# Nanobody substitutions at the YbeY interface

The target is endoribonuclease YbeY from an Anaerolineae bacterium: MPLEIDVQIDEVFEEQVALDGLRAAVEVTLLREGITSAGVSVMVGSDDLLHQLNLDYRGIDAPTDVLSFSAQEDAEDAAAQFVIAPEALEFLGDVVISFPYAARQASAAGHSTAREMHLLAIHGTLHLLGYDHATAEEEAVMWAKQDEILASLPAEE

The starting nanobody binder, numbered sequentially, is: QVQLQESGGGLVQAGGSLRLSCAASGYFPVFFKRGWYRQAPGKEREFVAAIRLIARTNYADSVKGRFTISRDNAKNTVYLQMNSLKPEDTAVYYCAAQSGRKKEPPYWGQGTQVTVSS

The predicted pose of the binder on its target:
Amino acid sequence: MPLEIDVQIDEVFEEQVALDGLRAAVEVTLLREGITSAGVSVMVGSDDLLHQLNLDYRGIDAPTDVLSFSAQEDAEDAAAQFVIAPEALEFLGDVVISFPYAARQASAAGHSTAREMHLLAIHGTLHLLGYDHATAEEEAVMWAKQDEILASLPAEE
Amino acid sequence: QVQLQESGGGLVQAGGSLRLSCAASGYFPVFFKRGWYRQAPGKEREFVAAIRLIARTNYADSVKGRFTISRDNAKNTVYLQMNSLKPEDTAVYYCAAQSGRKKEPPYWGQGTQVTVSS
């Protein structure tokens, strides 16, 4: 009940993506970061979706594997915020993953698409928690956490 | 320059239903958070409902179970289905949108009047 992880998978990919595995990847990430009460939404979509979101949100006209949209808005102007009701779970944001992009990355890396999808879910969740990789030091910290979390998940076929 | 336009307001008897629409003029990225607020005469503007990119919704306690927010990303339009309306729902209803980026102010519509008579 304290963690609420909603996963939506584009109809065309439903038979290729294990919903429970993605939920677990997000849940374990949150728990290892000391978070026991939060909400996260995950969407699995196409290259076209991620391309458009990447262009609109980051200004980058290229496909990408994962994007995160934080619900933790700047509190400097409270009148400008959409506020979750006081008794609602603290919603952290949305993680959007491209299945086709993940499949190509998995193939290139020599591991399963499922493993790549878990890695991307972990990566996106860490971004919602405020981790970044703008510097080499930040990248090393984030990569180490991703590796630890991924190793703790049940193996996928 | 993006503008939000509400429609669907009007006069309705208690127990009735209305459906409000909020269309965006111009390009409006689908990752924007969308919502509805209302303001009754002599009161402060209050939150009603919000919806995010992946359709996660939030509602004020006073409208839970009666109101439903939804979005149609292809039409860049957000809806508020209001059922079991009560006189206390009488207000000007405003739609709103926000990117979530720092220092970007929200966009507000001009408002549509909803009046619920007993």

All structures and binding changes here are computed predictions, not experimental observations.

## Trial 1

Relative to the starting design, our current lead, would the binder substitution Y59W be expected to raise or lower binding?

Lower it, most likely. In CDR2, Y59 only grazes target A85, and tryptophan makes no lasting contact. So small a change does not explain the decline.

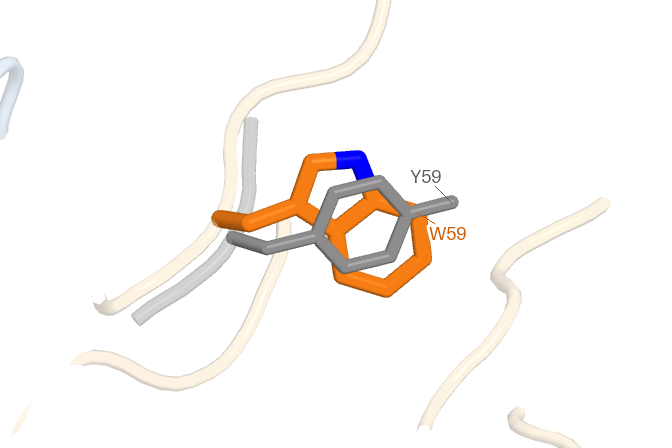
Y59W, with the old side chain gray and the new one orange; no target residue (blue in close-ups) is near enough to draw. Dashes in these pictures mark polar contacts in a single prediction; the discussion ignores those that don't recur across predictions.

## Trial 2

After V30I, is the binder predicted to attach better than the current lead?

Yes, it attaches better in the model. Valine in CDR1 just brushes L53 on a target helix, while the longer isoleucine rests against it. This hydrophobic contact probably outweighs a lost hydrogen bond between binder Y37 and the target Q81 backbone. V30I is carried forward.

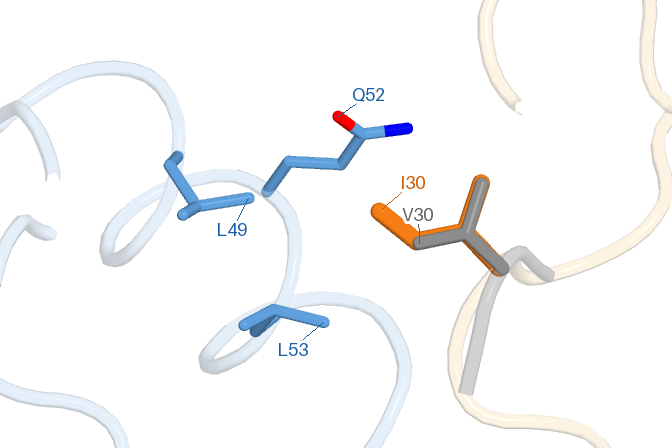
V30I with target L49, Q52 and L53.

## Trial 3

How would you characterise the effect of Q98N on binding?

Neutral: predicted binding is essentially unaltered. Q98 in CDR3 lies against target F82, whereas the shorter asparagine only skims E73, Q81 and F82. That packing seems to contribute little, and the lead keeps Q98.

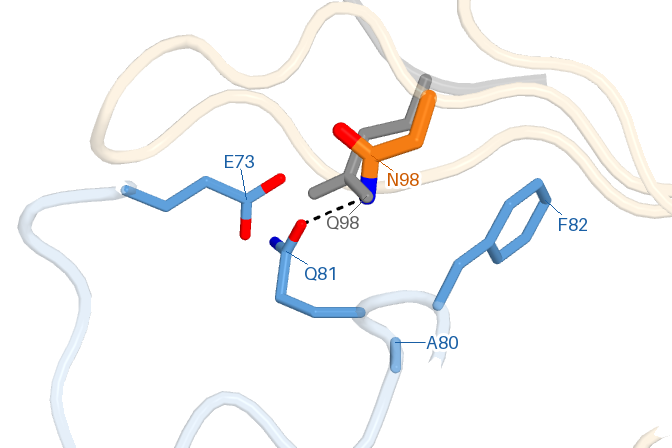
Q98N with target E73, A80, Q81 and F82.

## Trial 4

Is the F28I plus N58F variant a gain, a loss or neutral?

A large predicted gain. Position 28 in CDR1 has no stable target contact with either residue. In CDR2, N58 touches target I84 and hydrogen-bonds to E87, while phenylalanine settles against A88 and F91. Binder K33 also gains a salt bridge to target D74.

Covering a hydrophobic patch with an aromatic ring is a plausible cause, but neither substitution is tested alone. Both join the lead.

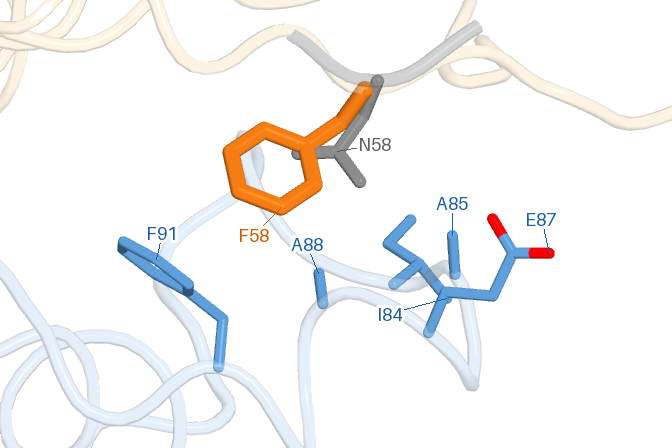
N58F with target I84, A85, E87, A88 and F91.

## Trial 5

Would the P106I variant bind better or worse than the current lead?

Neither; it is predicted to bind about the same. The CDR3 proline has no persistent contact in this lead, and isoleucine reaches target A80 and F82. Packing grows elsewhere too, although binder L53 leaves target L53. The extra contacts bring no clear benefit, so P106 stays.

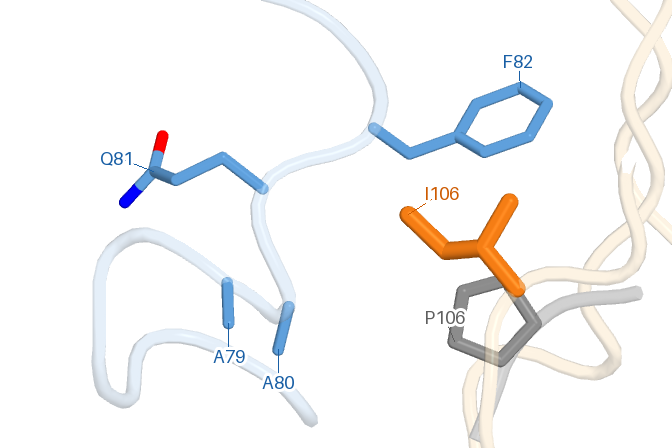
P106I with target A79, A80, Q81 and F82.

## Trial 6

What does R52S do to binding?

It severely impairs predicted binding. R52 in CDR2 forms salt bridges with target D74 and D94, hydrogen-bonds to the F69 backbone and lies along A71 and F91. Serine merely grazes F91 and D94, apparently lacking the reach and charge this acidic site favors. The lead keeps R52.

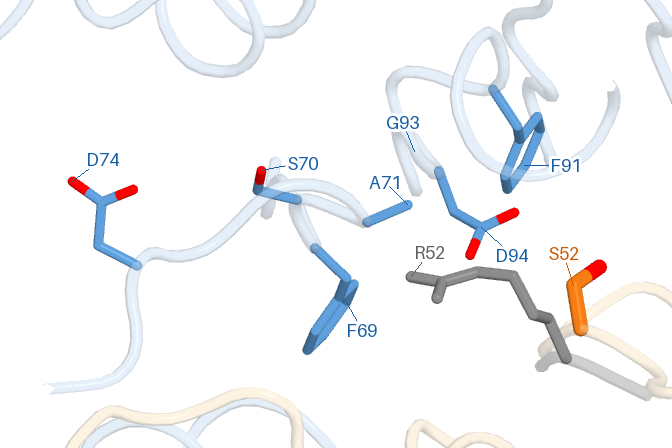
R52S with target F69, A71, D74, F91 and D94.

## Trial 7

Would K33F be expected to raise or lower binding relative to the current lead?

Lower it sharply, most likely. K33 in CDR1 pairs with target D74 and leans on F82. Phenylalanine gives up the salt bridge and contacts A71, F82 and I84. Meanwhile, binder I54 loses packing against target Q8 and D94, suggesting that the bulky ring displaces CDR2. K33F is dropped.

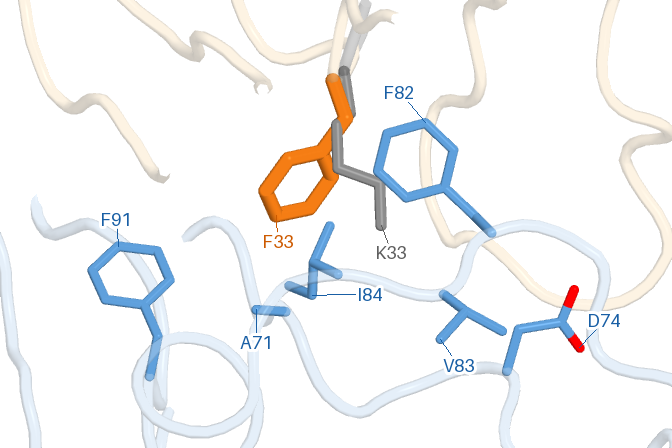
K33F with target A71, D74, F82 and I84.

## Trial 8

Does the binder attach better after G100R?

No, it is predicted to attach far less well. The CDR3 glycine hardly meets target E73 and D74. Arginine forms salt bridges with both, contacts Y57 and F69, and hydrogen-bonds to the S70 backbone, while binder R101 loses its packing with target Y57.

The new contacts do not explain the loss; the loop may need glycine's small size or flexibility. The lead is unchanged.

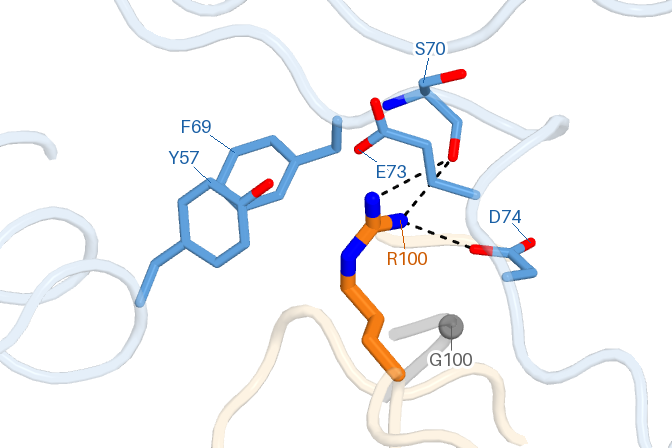
G100R with target Y57, F69, S70, E73 and D74.

## Trial 9

What is the character of P29I's effect on binding?

Strongly unfavourable: predicted binding suffers. P29 in CDR1 sits against target D56, and isoleucine touches both D56 and Y57. However, binder Y27 loses its hydrogen bond and packing with D56, and binder F31 also leaves that residue. Proline's rigid ring probably positions these neighbours, and it is retained.

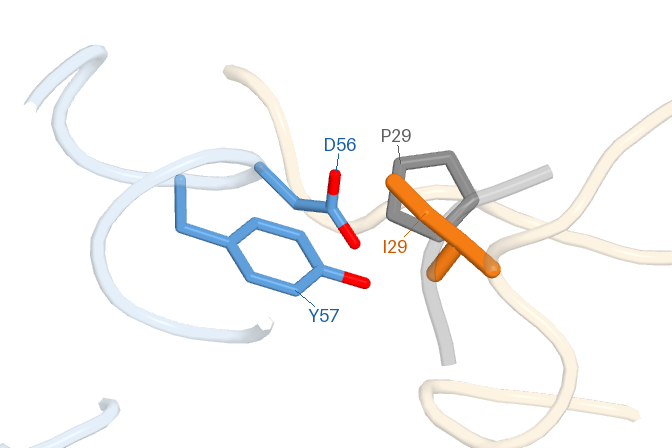
P29I with target D56 and Y57.

## Trial 10

Would you label G100P a gain, a loss or neutral?

A predicted loss. Where glycine brushes target E73 and D74, proline makes only faint contact with Y57, F69, S70 and E73. Binder L53 also slips off target L53. As with arginine, the loop may lose a shape that glycine permits, so G100 remains.

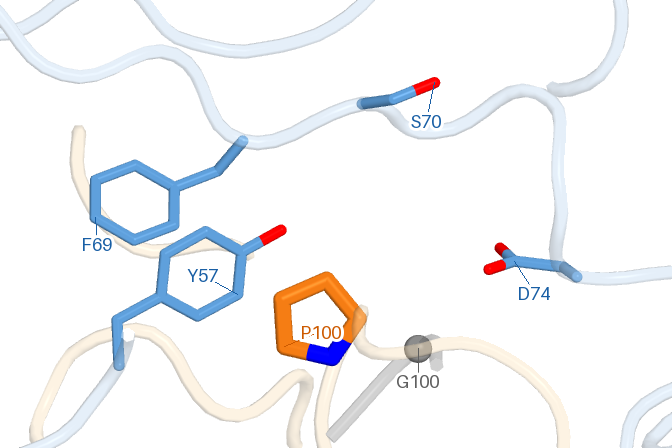
G100P with target Y57, F69, S70 and D74.

## Trial 11

Would K102I bind better or worse than the current lead?

Worse, according to the model. The CDR3 lysine forms a salt bridge with target E76, whereas isoleucine simply rests on D74. Binder R52 also loses its bridge to D74. A positive charge seems better suited to this acidic loop, and the lead keeps K102.

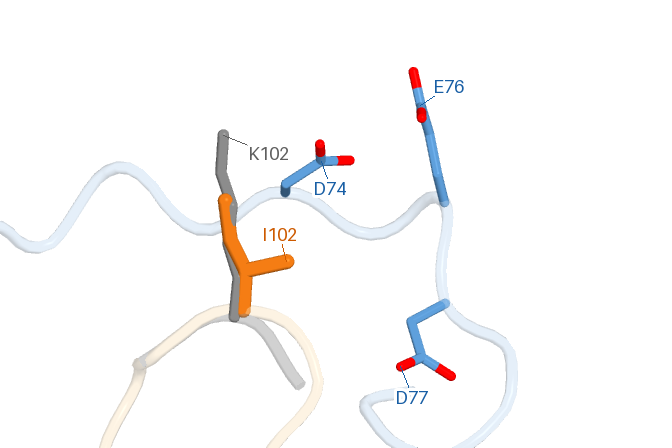
K102I with target D74, E76 and D77.

## Trial 12

How does F31I affect binding?

It greatly impairs predicted binding. The F31 ring in CDR1 nestles among target L53, D56, Y57 and F69, but isoleucine reaches only F69. Binder L53 also loses contact with target L53 and F69. The broad ring probably holds this cluster together, and it stays.

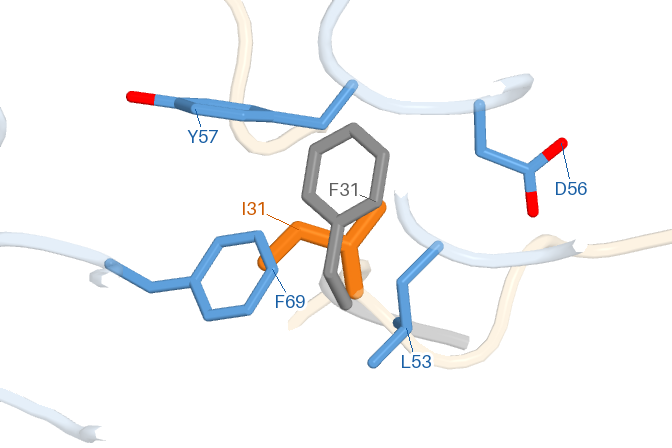
F31I with target L53, D56, Y57 and F69.

## Trial 13

Would R52L together with G100N be expected to raise or lower binding?

Lower it, most likely. Leucine keeps contact with target F91 but loses arginine's salt bridges and backbone hydrogen bond. Asparagine adds contact with target F69 and a hydrogen bond to the S70 backbone. Both positions have proved sensitive in the predictions, so either could be responsible. Neither substitution is kept.

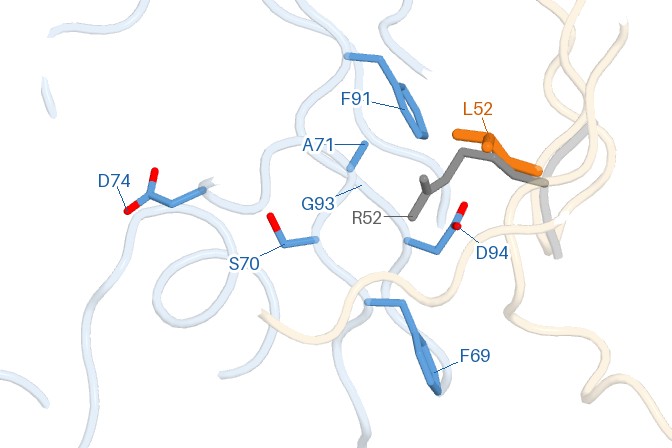
R52L with target F69, A71, D74, F91 and D94.

## Trial 14

With I30L and F58S, does the binder attach better than the current lead?

No, it attaches less well in the model. Leucine only skims target L49, Q52 and L53, where isoleucine sits firmly on L53. Serine touches target P86 instead of A88 and F91. Both thin the hydrophobic packing, though their effects cannot be separated. The lead stands.

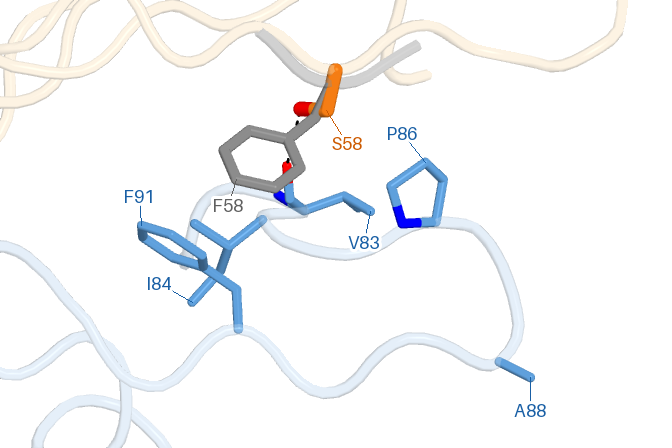
F58S with target V83, I84, P86, A88 and F91.

## Trial 15

How would you characterise the combined effect of P29K and R56W?

Very unfavourable: predicted binding falls steeply. Lysine retains little of proline's contact with target D56. In CDR2, R56 forms salt bridges with target E4 and D6, and hydrogen bonds with S41 and the E4 and V40 backbones. Tryptophan covers E4, D6, G39, L89 and F91 but makes none of those bonds.

Lost polar bonds, a loosened CDR1 or both could be the cause. The pair is discarded.

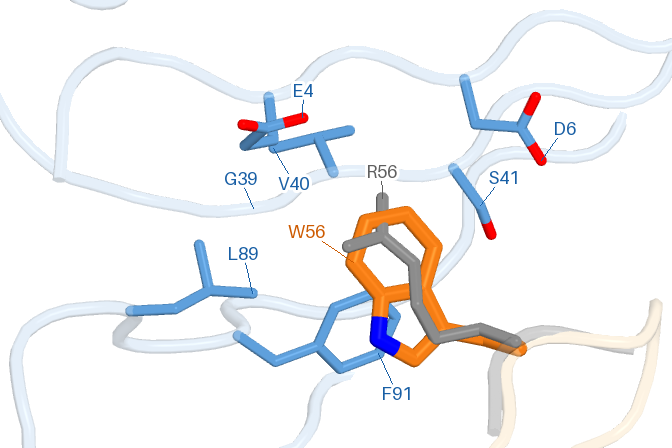
R56W with target E4, D6, G39, V40, S41 and F91.

## Trial 16

Is K33I a gain, a loss or neutral?

A predicted gain. Isoleucine keeps lysine's contact with target F82 but gives up the D74 salt bridge. Binder R52 also loses its bridge to D74, while binder K102 gains contact with target E73.

Charge therefore appears dispensable at position 33. Given the K33F result, a compact hydrophobic side chain probably fits where a ring does not. K33I is carried forward.

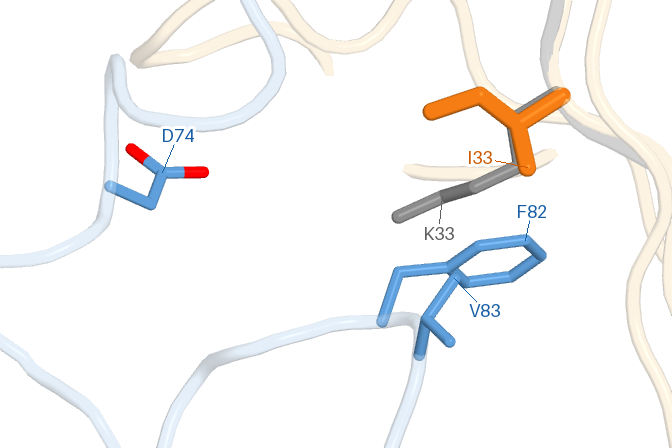
K33I with target D74, F82 and V83.

## What this target wants from a binder

The best design carries F28I, V30I, K33I and N58F, and is predicted to bind far better than the start, with a confidently modelled interface.

Its sequence is: QVQLQESGGGLVQAGGSLRLSCAASGYIPIFFIRGWYRQAPGKEREFVAAIRLIARTFYADSVKGRFTISRDNAKNTVYLQMNSLKPEDTAVYYCAAQSGRKKEPPYWGQGTQVTVSS

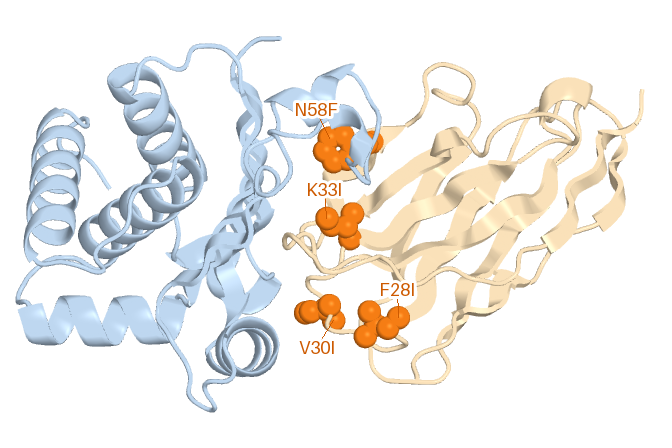
The final complex, with the target pale blue, the binder pale orange and side chains that differ from the start as orange spheres.

In CDR1, the predictions favor rigid P29, isoleucine at 30 and aromatic F31 against the target helix bearing L53, D56 and Y57. Position 33 prefers a compact hydrophobic residue beside target F82.

In CDR2, they favor R52 paired with target D94. They also support keeping R56 near target E4 and D6, and F58 against A88 and F91, although those positions change only in paired substitutions. Binder I54, never varied, contacts the target's strands throughout.

In CDR3, they favor glycine at 100 and lysine at 102 beside the acidic loop, while 98 and 106 tolerate the changes tried.

They weigh against a ring at 33, tryptophan at 59, replacing P29 or G100, and shrinking F31 or R52. Added contacts alone are a poor guide, especially when neighbouring residues lose theirs.